Reading a Tryptophan-Centred Site: Minibinder Designs Against a Desulfovibrio Thermonuclease Family Protein

We began with a tryptophan. It sat near the C-terminal end of the target, a thermonuclease family protein from Desulfovibrio, in a short run of sequence that reads proline, tryptophan, valine, tryptophan. Proteins of this family typically cut nucleic acids. The chain shown may be one domain of the full protein.

Target sequence: MKKKFLFIFFVWSTAAIWPLLPTPSPAQPCEVIAAHDGDSLRIRQPDGRSVSVRLYGVDCPELGQPYGDAARDLTERLVGQVVDVQPTGGRSWGRDVAVIVLSDGCTLQAALVEAGLAWVDGRFCHSSECDGWRQAQEQAREARRGLWADEGAVPPWVWRRAKK

The tryptophan was Trp157. Around it on the target lay Pro155, Val158, Trp159 and Ala162, which gave the site a greasy, aromatic face, while Arg161 added positive charge. Loops formed the rest of the surface, with Asp59, Trp119, Asp121, Gly122, Arg123 and His126 on one side and Gly152 and Val154 on the other.

The binder was a helical minibinder of 79 residues.

Starting design: MSEEEKQRRLRLAREYLREKPEEVYELYLLYKRLLGGREVSEEEKVEFVVDHLNYYGVVRFESPELFEIARRFAREHLQ

Here is the predicted structure of the unmutated complex.
């Protein structure tokens, strides 16, 4: 009887190691160590070093801003999981700017935007993924998901401008 | 950037502001509320409109002509 419940505890294992296949070379499987906020996290590379990552192309609410904790909580659910980190080659202030690809092939950016927990940052988002994220943002807005549930959602850039 | 491309982008900015003035205005009201009653200078209003156009990807450049488009919008809609 107890052994049947043990089989329910293991959910899945992703045996695939992305860098072992002939794929675009910059991607590496990394373990998520921590989420600082919705769009910033710390990862462990395969060689054991830790680095900070800033999500490409999106802007989450600040931690003192409404939905800031919700955005961080979504990203924090990745802690202990292995993700594929794709550097964009963008500016890095001690942080790599990257797309984070989850085990199911979706991006963390898409998940945050679809949930109404991030804005697409039009200043920096110019890659092919960005059109899809903009469509997801409009769908989240129409569905009133997350930050779109209340009228007058405040973008992080407006929040930051008002605080300084 | 060519003069033709610049004029195309300026037309996009004018069109957006004509078609969706309430989107800029509603965010501006939230900004004012966050400021707690501090007056917003005319130049801040102009900068706010330009920032809106840039952050939402409507235009991705700055020029004296873009600032003048934003200034006219601010006079008409941002009190």
């Amino acid at each position: 009887m107890k052994k049947k419940f043990l089989f329910i505890f293991f959910v899945w294992s992703t045996a695939a190691i992305w860098p072992l296949l002939p794929t675009p070379s910059p991607a590496q499987p990394c373990e998520v160590i921590a989420a600082h906020d919705g769009d910033s996290l710390r990862i462990r590379q395969p060689d054991g070093r830790s680095v900070s990552v800033r999500l490409y192309g999106v802007d989450c609410p600040e931690l003192g801003q409404p939905y800031g904790d919700a955005a961080r909580d979504l990203t924090e659910r990745l802690v202990g999981q292995v993700v594929d980190v794709q550097p964009t080659g963008g500016r890095s202030w001690g942080r790599d700017v990257a797309v984070i690809v989850l085990s199911d092939g979706c991006t963390l950016q898409a998940a945050l935007v679809e949930a109404g927990l991030a804005w697409v940052d039009g200043r920096f988002c110019h890659s092919s993924e960005c059109d899809g994220w903009r469509q997801a943002q409009e769908q989240a807005r129409e569905a009133r998901r997350g930050l779109w549930a209340d009228e007058g959602a405040v973008p992080p850039w407006v929040w930051r401008r008002a605080k300084k | 950037m060519s003069e033709e491309e610049k004029q195309r982008r300026l037309r996009l900015a004018r069109e957006y502001l004509r078609e969706k003035p309430e989107e800029v205005y509603e965010l501006y009201l939230l900004y004012k509320r966050l400021l707690g009653g501090r007056e917003v200078s005319e130049e801040e209003k102009v900068e706010f409109v330009v920032d809106h156009l840039n952050y939402y990807g409507v235009v991705r450049f700055e020029s004296p002509e873009l600032f003048e488009i934003a200034r006219r919008f601010a006079r008409e809609h941002l009190q």

In the starting model, two binder helices covered the site. Helix 2 brought Leu27, Leu30, Tyr31, Leu34 and Leu35 to the target's Val154, Pro155, Val158 and Ala162. Helix 3 laid Phe48, Asp51, His52, Tyr55 and Tyr56 around the target's Trp157, with Glu47 and Asp51 both paired to Arg161. Binder Arg60, in the loop that followed, reached His126.

Every structure and every outcome here was computed; no binding was measured. Each design was compared with the best one so far, which we called the reference.

1. The first design carried F48L, in helix 3 of the binder. Computed binding went down, and the starting design stayed the reference. Phe48 had rested its ring against the target's Trp157 and Val158. With leucine, the model settled on no reliable placement, so there were no new contacts to read. Leucine is also greasy but has no aromatic ring, and that loss beside a tryptophan probably mattered.

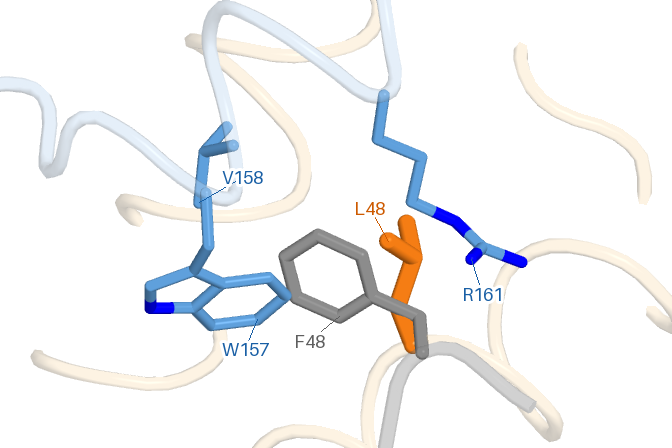
F48L laid onto the earlier design's pose, with the old side chain in gray, the new one in orange and target residues Trp157, Val158 and Arg161 in blue. Here and below, any dashes link polar atoms that lie close in one sampled model; the text follows the consensus of the predictions, so the two can differ.

2. The second design carried E43Q, near the start of helix 3. Predicted binding was far stronger, and E43Q was carried forward in a new reference. The substitution replaced a negatively charged side chain with a neutral one of similar size. Neither glutamate nor glutamine held a steady contact with the target, so the interface did not explain the gain.

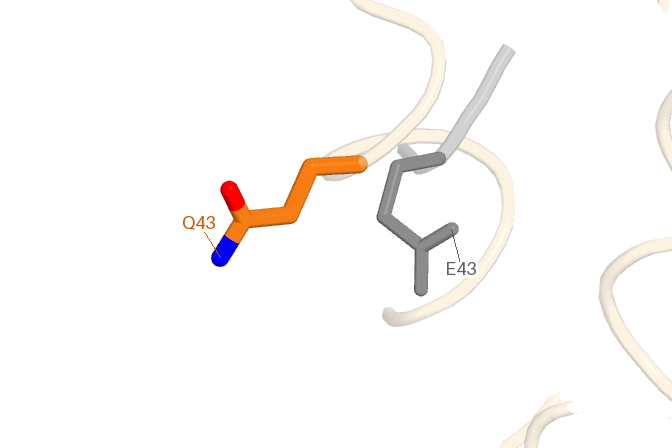
E43Q, with no target residue close enough to be drawn.

3. Next came E47L, also in helix 3. Predicted binding was essentially unchanged, and the reference stayed as it was. Glu47 had formed a salt bridge with the target's Arg161, whereas Leu47 made only marginal contact with it. Elsewhere, the binder's Tyr55 gained contacts with the target's Asp59 and Trp119. Those gains may have offset the lost charge pair.

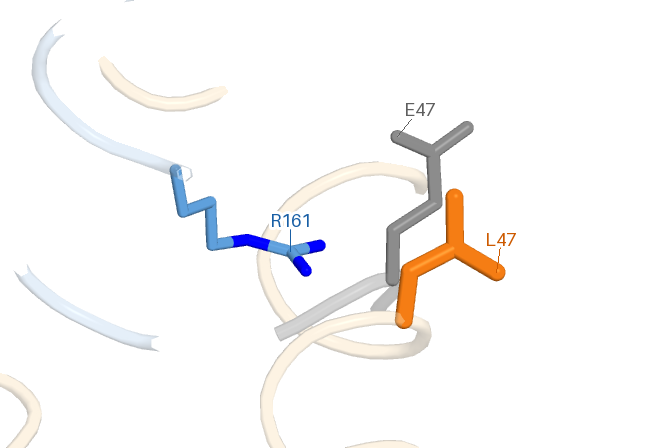
E47L beside target residue Arg161.

4. The fourth design carried L12A, in helix 1. The modelled interaction got stronger, and L12A joined E43Q in the reference. This was a cut in size, from a bulky greasy side chain to a small one. Position 12 had no steady contact with the target before or after, so here too the contacts gave no reason for the improvement.

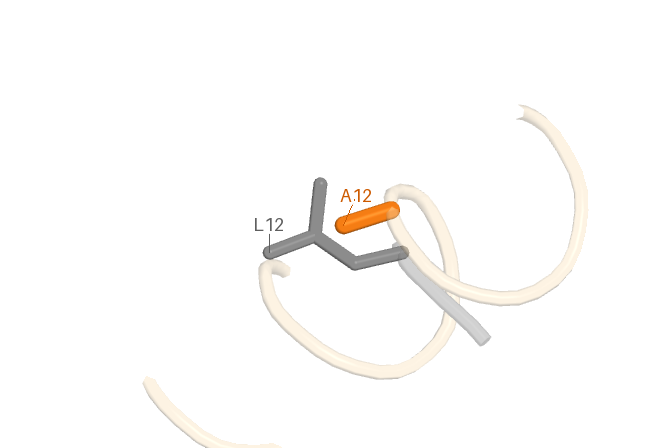
L12A, with no target residue close enough to be drawn.

5. Then came Y55Q, in helix 3. Predicted binding was much weaker, and the substitution was dropped. Tyr55 had been one of the busiest residues in the binder: it hydrogen-bonded to the target's Asp59 and lay against Asp121, Arg123 and Trp157, while its backbone paired with that of Gly122. With glutamine, no dependable placement emerged. Glutamine is polar but not aromatic, so it probably could not replace the ring among those neighbours.

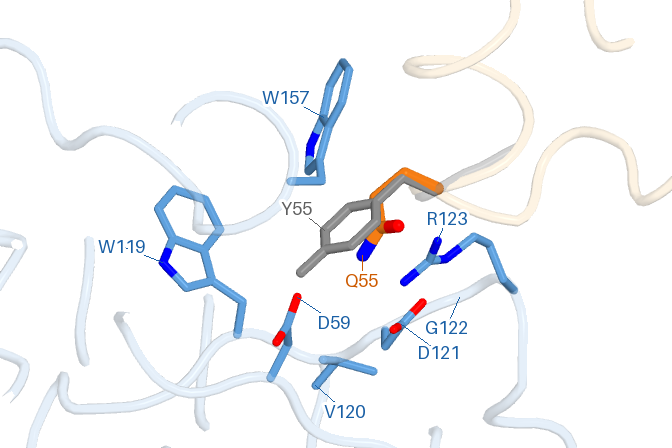
Y55Q laid onto the earlier design's pose, with target residues Asp59, Trp119, Val120, Asp121, Gly122, Arg123 and Trp157.

6. The sixth design carried R60E, in the loop after helix 3. Computed binding went down, and the reference kept its arginine. Arg60 had both touched the target's His126 and hydrogen-bonded to it. Glu60 still touched the histidine but made no hydrogen bond, and the binder's Leu30 lost its contact with the target's Val154. The missing hydrogen bond is a likely part of the cost.

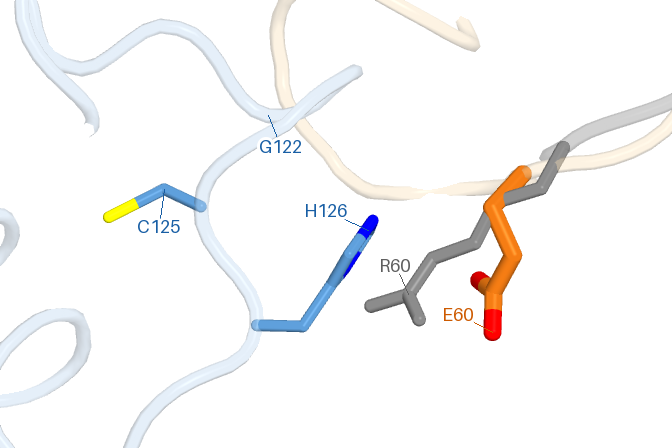
R60E beside target residues Gly122, Cys125 and His126.

7. The seventh design carried H52A, in the middle of helix 3. Predicted binding was improved, and H52A joined L12A and E43Q in the reference. His52 had lain against the target's Trp157, and the much smaller Ala52 still did. Around it, binder residues Leu27, Leu34 and Tyr55 gained contacts with the target's Val158, Val154 and Pro155 respectively, while Glu47 lost its salt bridge with Arg161. The smaller side chain may have let its greasy neighbours sit closer.

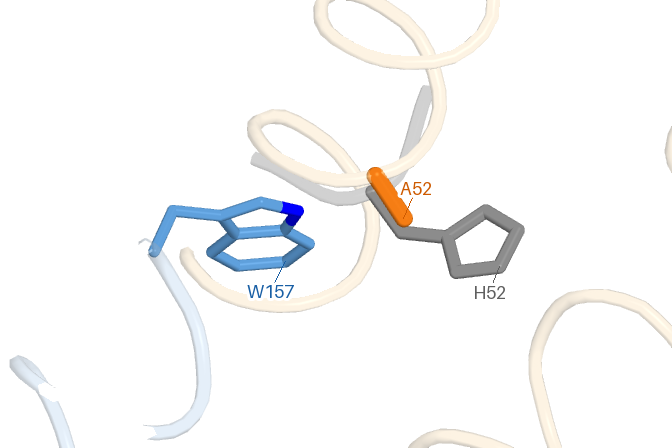
H52A beside target residue Trp157.

8. Y31Q followed, in helix 2. The modelled interaction got much weaker, and the reference was kept. Tyr31 had lain against the target's Val158, Arg161 and Ala162; Gln31 kept only Val158. The binder's Tyr55 gained a hydrogen bond to Arg123 but lost the one to Asp59, along with its contact with Trp119, and Leu27 lost Val158. Glutamine offers no ring and less greasy surface, which probably suited this patch poorly.

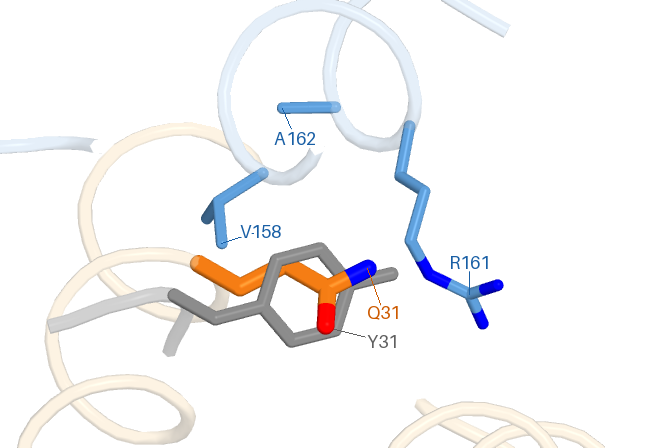
Y31Q beside target residues Val158, Arg161 and Ala162.

9. The ninth design carried Y31T, at the same place in helix 2. Once more predicted binding was far weaker, and the tyrosine stayed. It had the same three target neighbours to lose: Val158, Arg161 and Ala162. With threonine, the model gave no trustworthy arrangement to inspect. Like glutamine, threonine is smaller than tyrosine and has no aromatic ring, so the same explanation is reasonable for both.

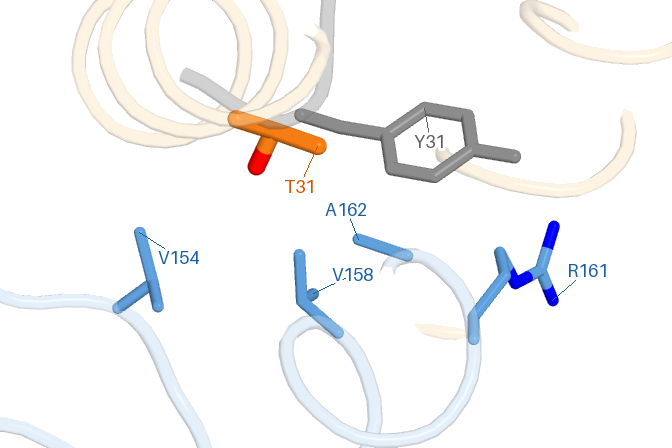
Y31T beside target residues Val154, Val158, Arg161 and Ala162.

10. The tenth design carried N54Q, in helix 3. Computed binding held about level, and the reference did not change. Residue 54 met the target through its backbone, which hydrogen-bonded with the backbone of Arg123, and that bond was present with either side chain. The binder's Leu34 lost its contact with Val154, without a clear effect on the outcome. Since the side chain was not making the bond, a small change to it probably mattered little.

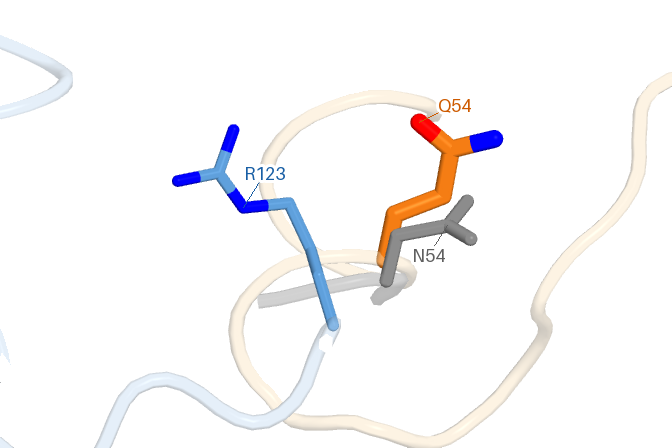
N54Q beside target residue Arg123.

11. L34D came next, in helix 2. This substitution is expected to reduce affinity, and it was not kept. Leu34 had lain against the target's Val154, Trp159 and Ala162, a largely greasy pocket. Asp34 instead hydrogen-bonded to His126, but the whole binder had moved to a different pose, so the two models cannot be compared contact by contact. A charged side chain was probably a poor match for the original greasy surroundings.

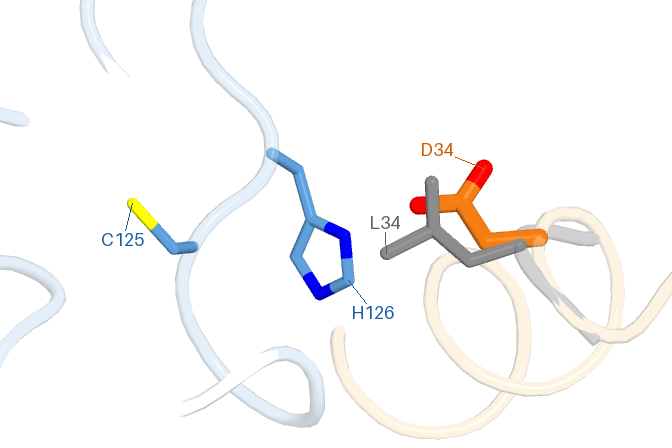
L34D, with the old binder laid onto the new pose, beside target residues Cys125 and His126.

12. The twelfth design carried E47Q, in helix 3. Predicted binding was again nearly unchanged, and the reference kept its glutamate. By this stage Glu47 only grazed the target's Arg161, and Gln47 did the same. Removing the negative charge therefore took away little that the model was using, which probably explains the flat result.

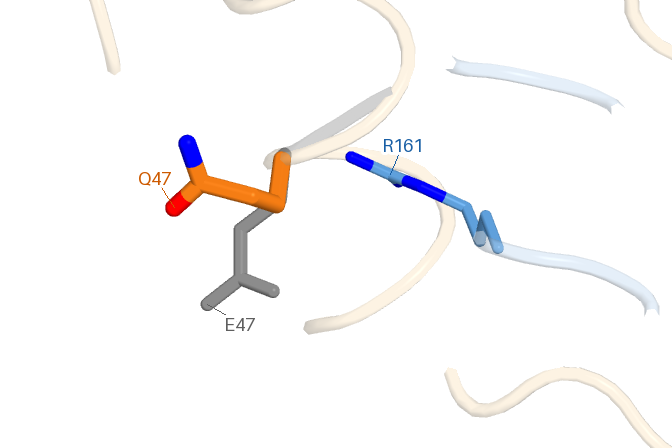
E47Q beside target residue Arg161.

13. L27M was the next design, in helix 2. Predicted binding was weaker, and the leucine remained. Leu27 had touched the target's Pro155, Trp157 and Val158; Met27 held on to Pro155 and Val158 but lost Trp157. Both side chains are greasy, so polarity was not the issue. The likelier cause was methionine's different shape, which did not preserve the full set of contacts.

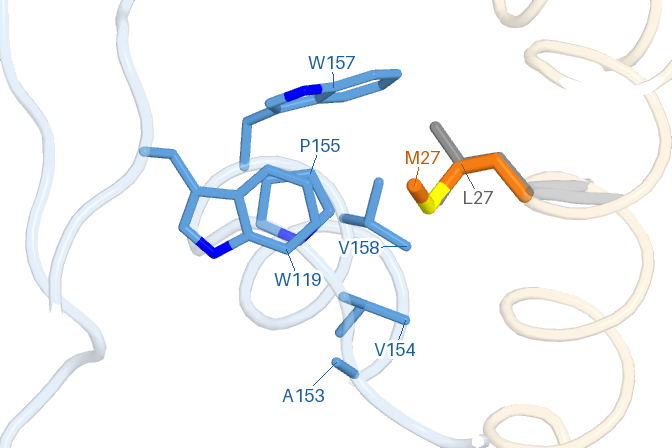
L27M beside target residues Trp119, Ala153, Val154, Pro155, Trp157 and Val158.

14. The next design carried Y55L, back in helix 3. The modelled interaction became far weaker, and the reference stood. By now Tyr55 hydrogen-bonded to the target's Asp59 and touched Trp119, Asp121, Arg123, Pro155 and Trp157, with its backbone still paired to Gly122. With leucine, no reliable pose came out. Leucine is greasy, but it has neither the ring nor the hydroxyl group of tyrosine, so greasiness alone was probably not enough.

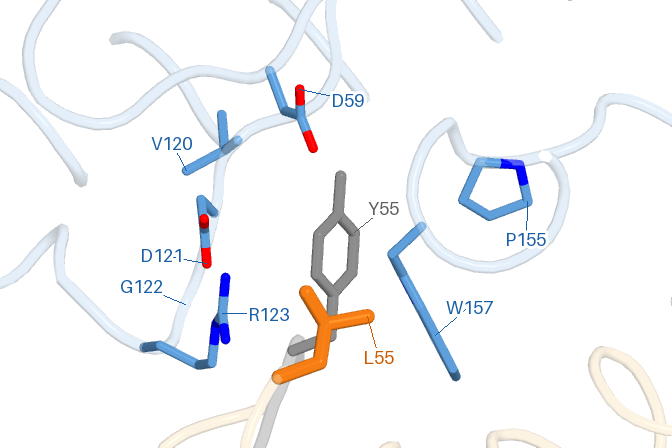
Y55L beside target residues Asp59, Val120, Asp121, Gly122, Arg123, Pro155 and Trp157.

15. F48G followed, in helix 3. Computed binding dropped sharply, and the phenylalanine was kept. Phe48 had covered the target's Trp157, Val158 and Arg161. Glycine has no side chain to cover anything, and the model found no placement worth trusting. Loss of the aromatic ring fits this result as it fitted F48L, and glycine gave up the remaining greasy bulk as well.

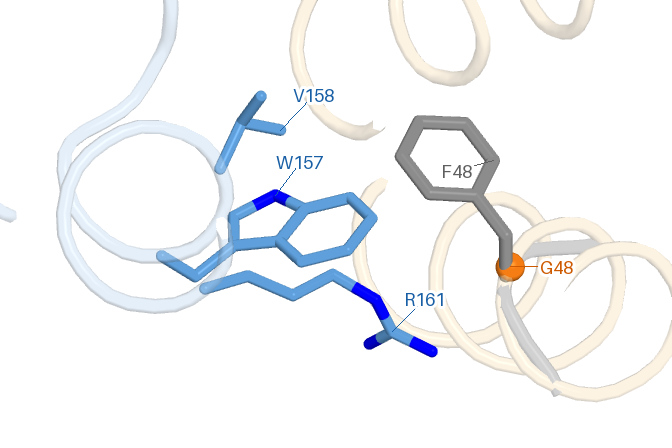
F48G laid onto the earlier design's pose, with target residues Trp157, Val158 and Arg161.

16. The sixteenth design carried Y55K, in helix 3. Predicted binding was greatly reduced, and the tyrosine stayed in place. Lys55 formed a salt bridge with the target's Asp121, kept the backbone pairing with Gly122 and still touched Trp157. It lost the other contacts, however, and its positive charge sat close to the target's Arg160. Farther off, the binder's Glu23 lost a salt bridge with Arg141. One new charge pair probably did not make up for the lost ring and the nearby like charge.

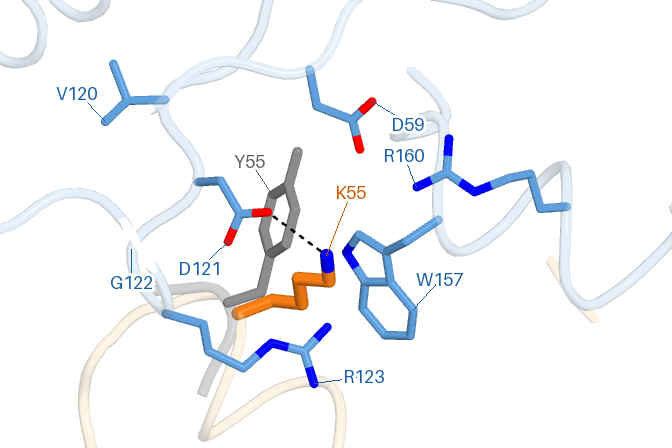
Y55K beside target residues Asp59, Val120, Asp121, Gly122, Arg123, Trp157 and Arg160.

17. The seventeenth design carried L27W, in helix 2. Predicted binding was much weaker, and the reference was left as it stood. Trp27 kept Pro155 and Trp157 on the target and added Trp119, but it lost Val158. The binder's Glu47 regained its salt bridge with Arg161, while Leu34 lost Val154 and Tyr55 lost Pro155. Tryptophan is far larger than leucine, and the extra bulk probably disturbed its neighbours.

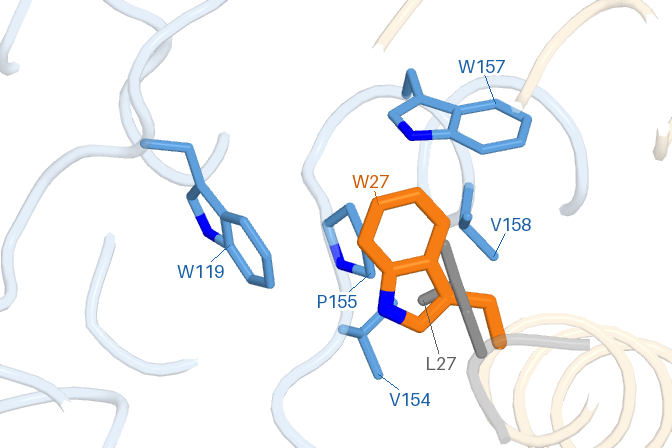
L27W beside target residues Trp119, Val154, Pro155, Trp157 and Val158.

That was the last design. The best overall was the one reached with H52A, which carried L12A+E43Q+H52A, and its predicted binding was far stronger than that of the starting design.

Final design: MSEEEKQRRLRAAREYLREKPEEVYELYLLYKRLLGGREVSEQEKVEFVVDALNYYGVVRFESPELFEIARRFAREHLQ

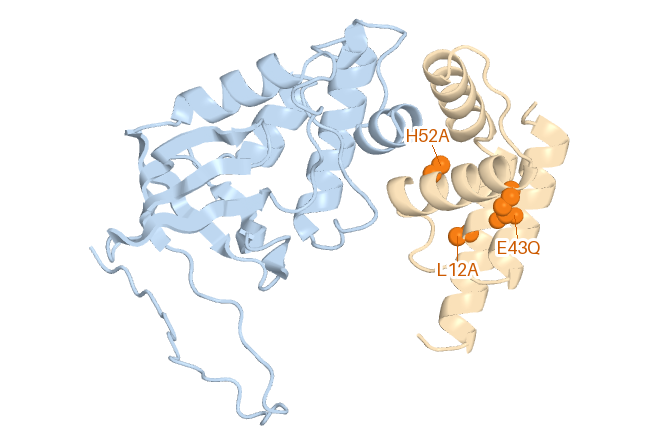
The whole final complex, with the target in pale blue, the binder in pale orange and the side chains that differ from the start as orange spheres.

What, then, did this target want from a binder? The predictions favored aromatic side chains around Trp157 and its neighbours. Position 55 called for tyrosine: glutamine, leucine and lysine all cost a great deal. Phenylalanine was never tried there, so the hydroxyl's own share stayed unknown. Position 48 favored phenylalanine, with leucine worse and glycine much worse. Position 31 favored tyrosine over glutamine or threonine, against Val158, Arg161 and Ala162.

The greasy positions on helix 2 were particular about size as well as polarity. Position 27 favored leucine over both methionine and the much larger tryptophan. Position 34 favored leucine over aspartate, although the changed pose left the reason less certain. At position 60, arginine, with its hydrogen bond to His126, was favored over glutamate.

Small was better at position 52, where alanine still touched Trp157 and was predicted to improve on histidine. Position 47 was forgiving: leucine and glutamine each did about as well as glutamate, so its salt bridge with Arg161 did not appear essential. The salt bridge from Asp51 to the same arginine was never tested. Position 54 worked through its backbone and accepted glutamine.

The predictions therefore advised against removing the rings at 31, 48 and 55, placing a charge at 34, or adding bulk at 27. They also favored looking beyond the interface, since E43Q and L12A helped without steady contact with the target, for reasons the models left open.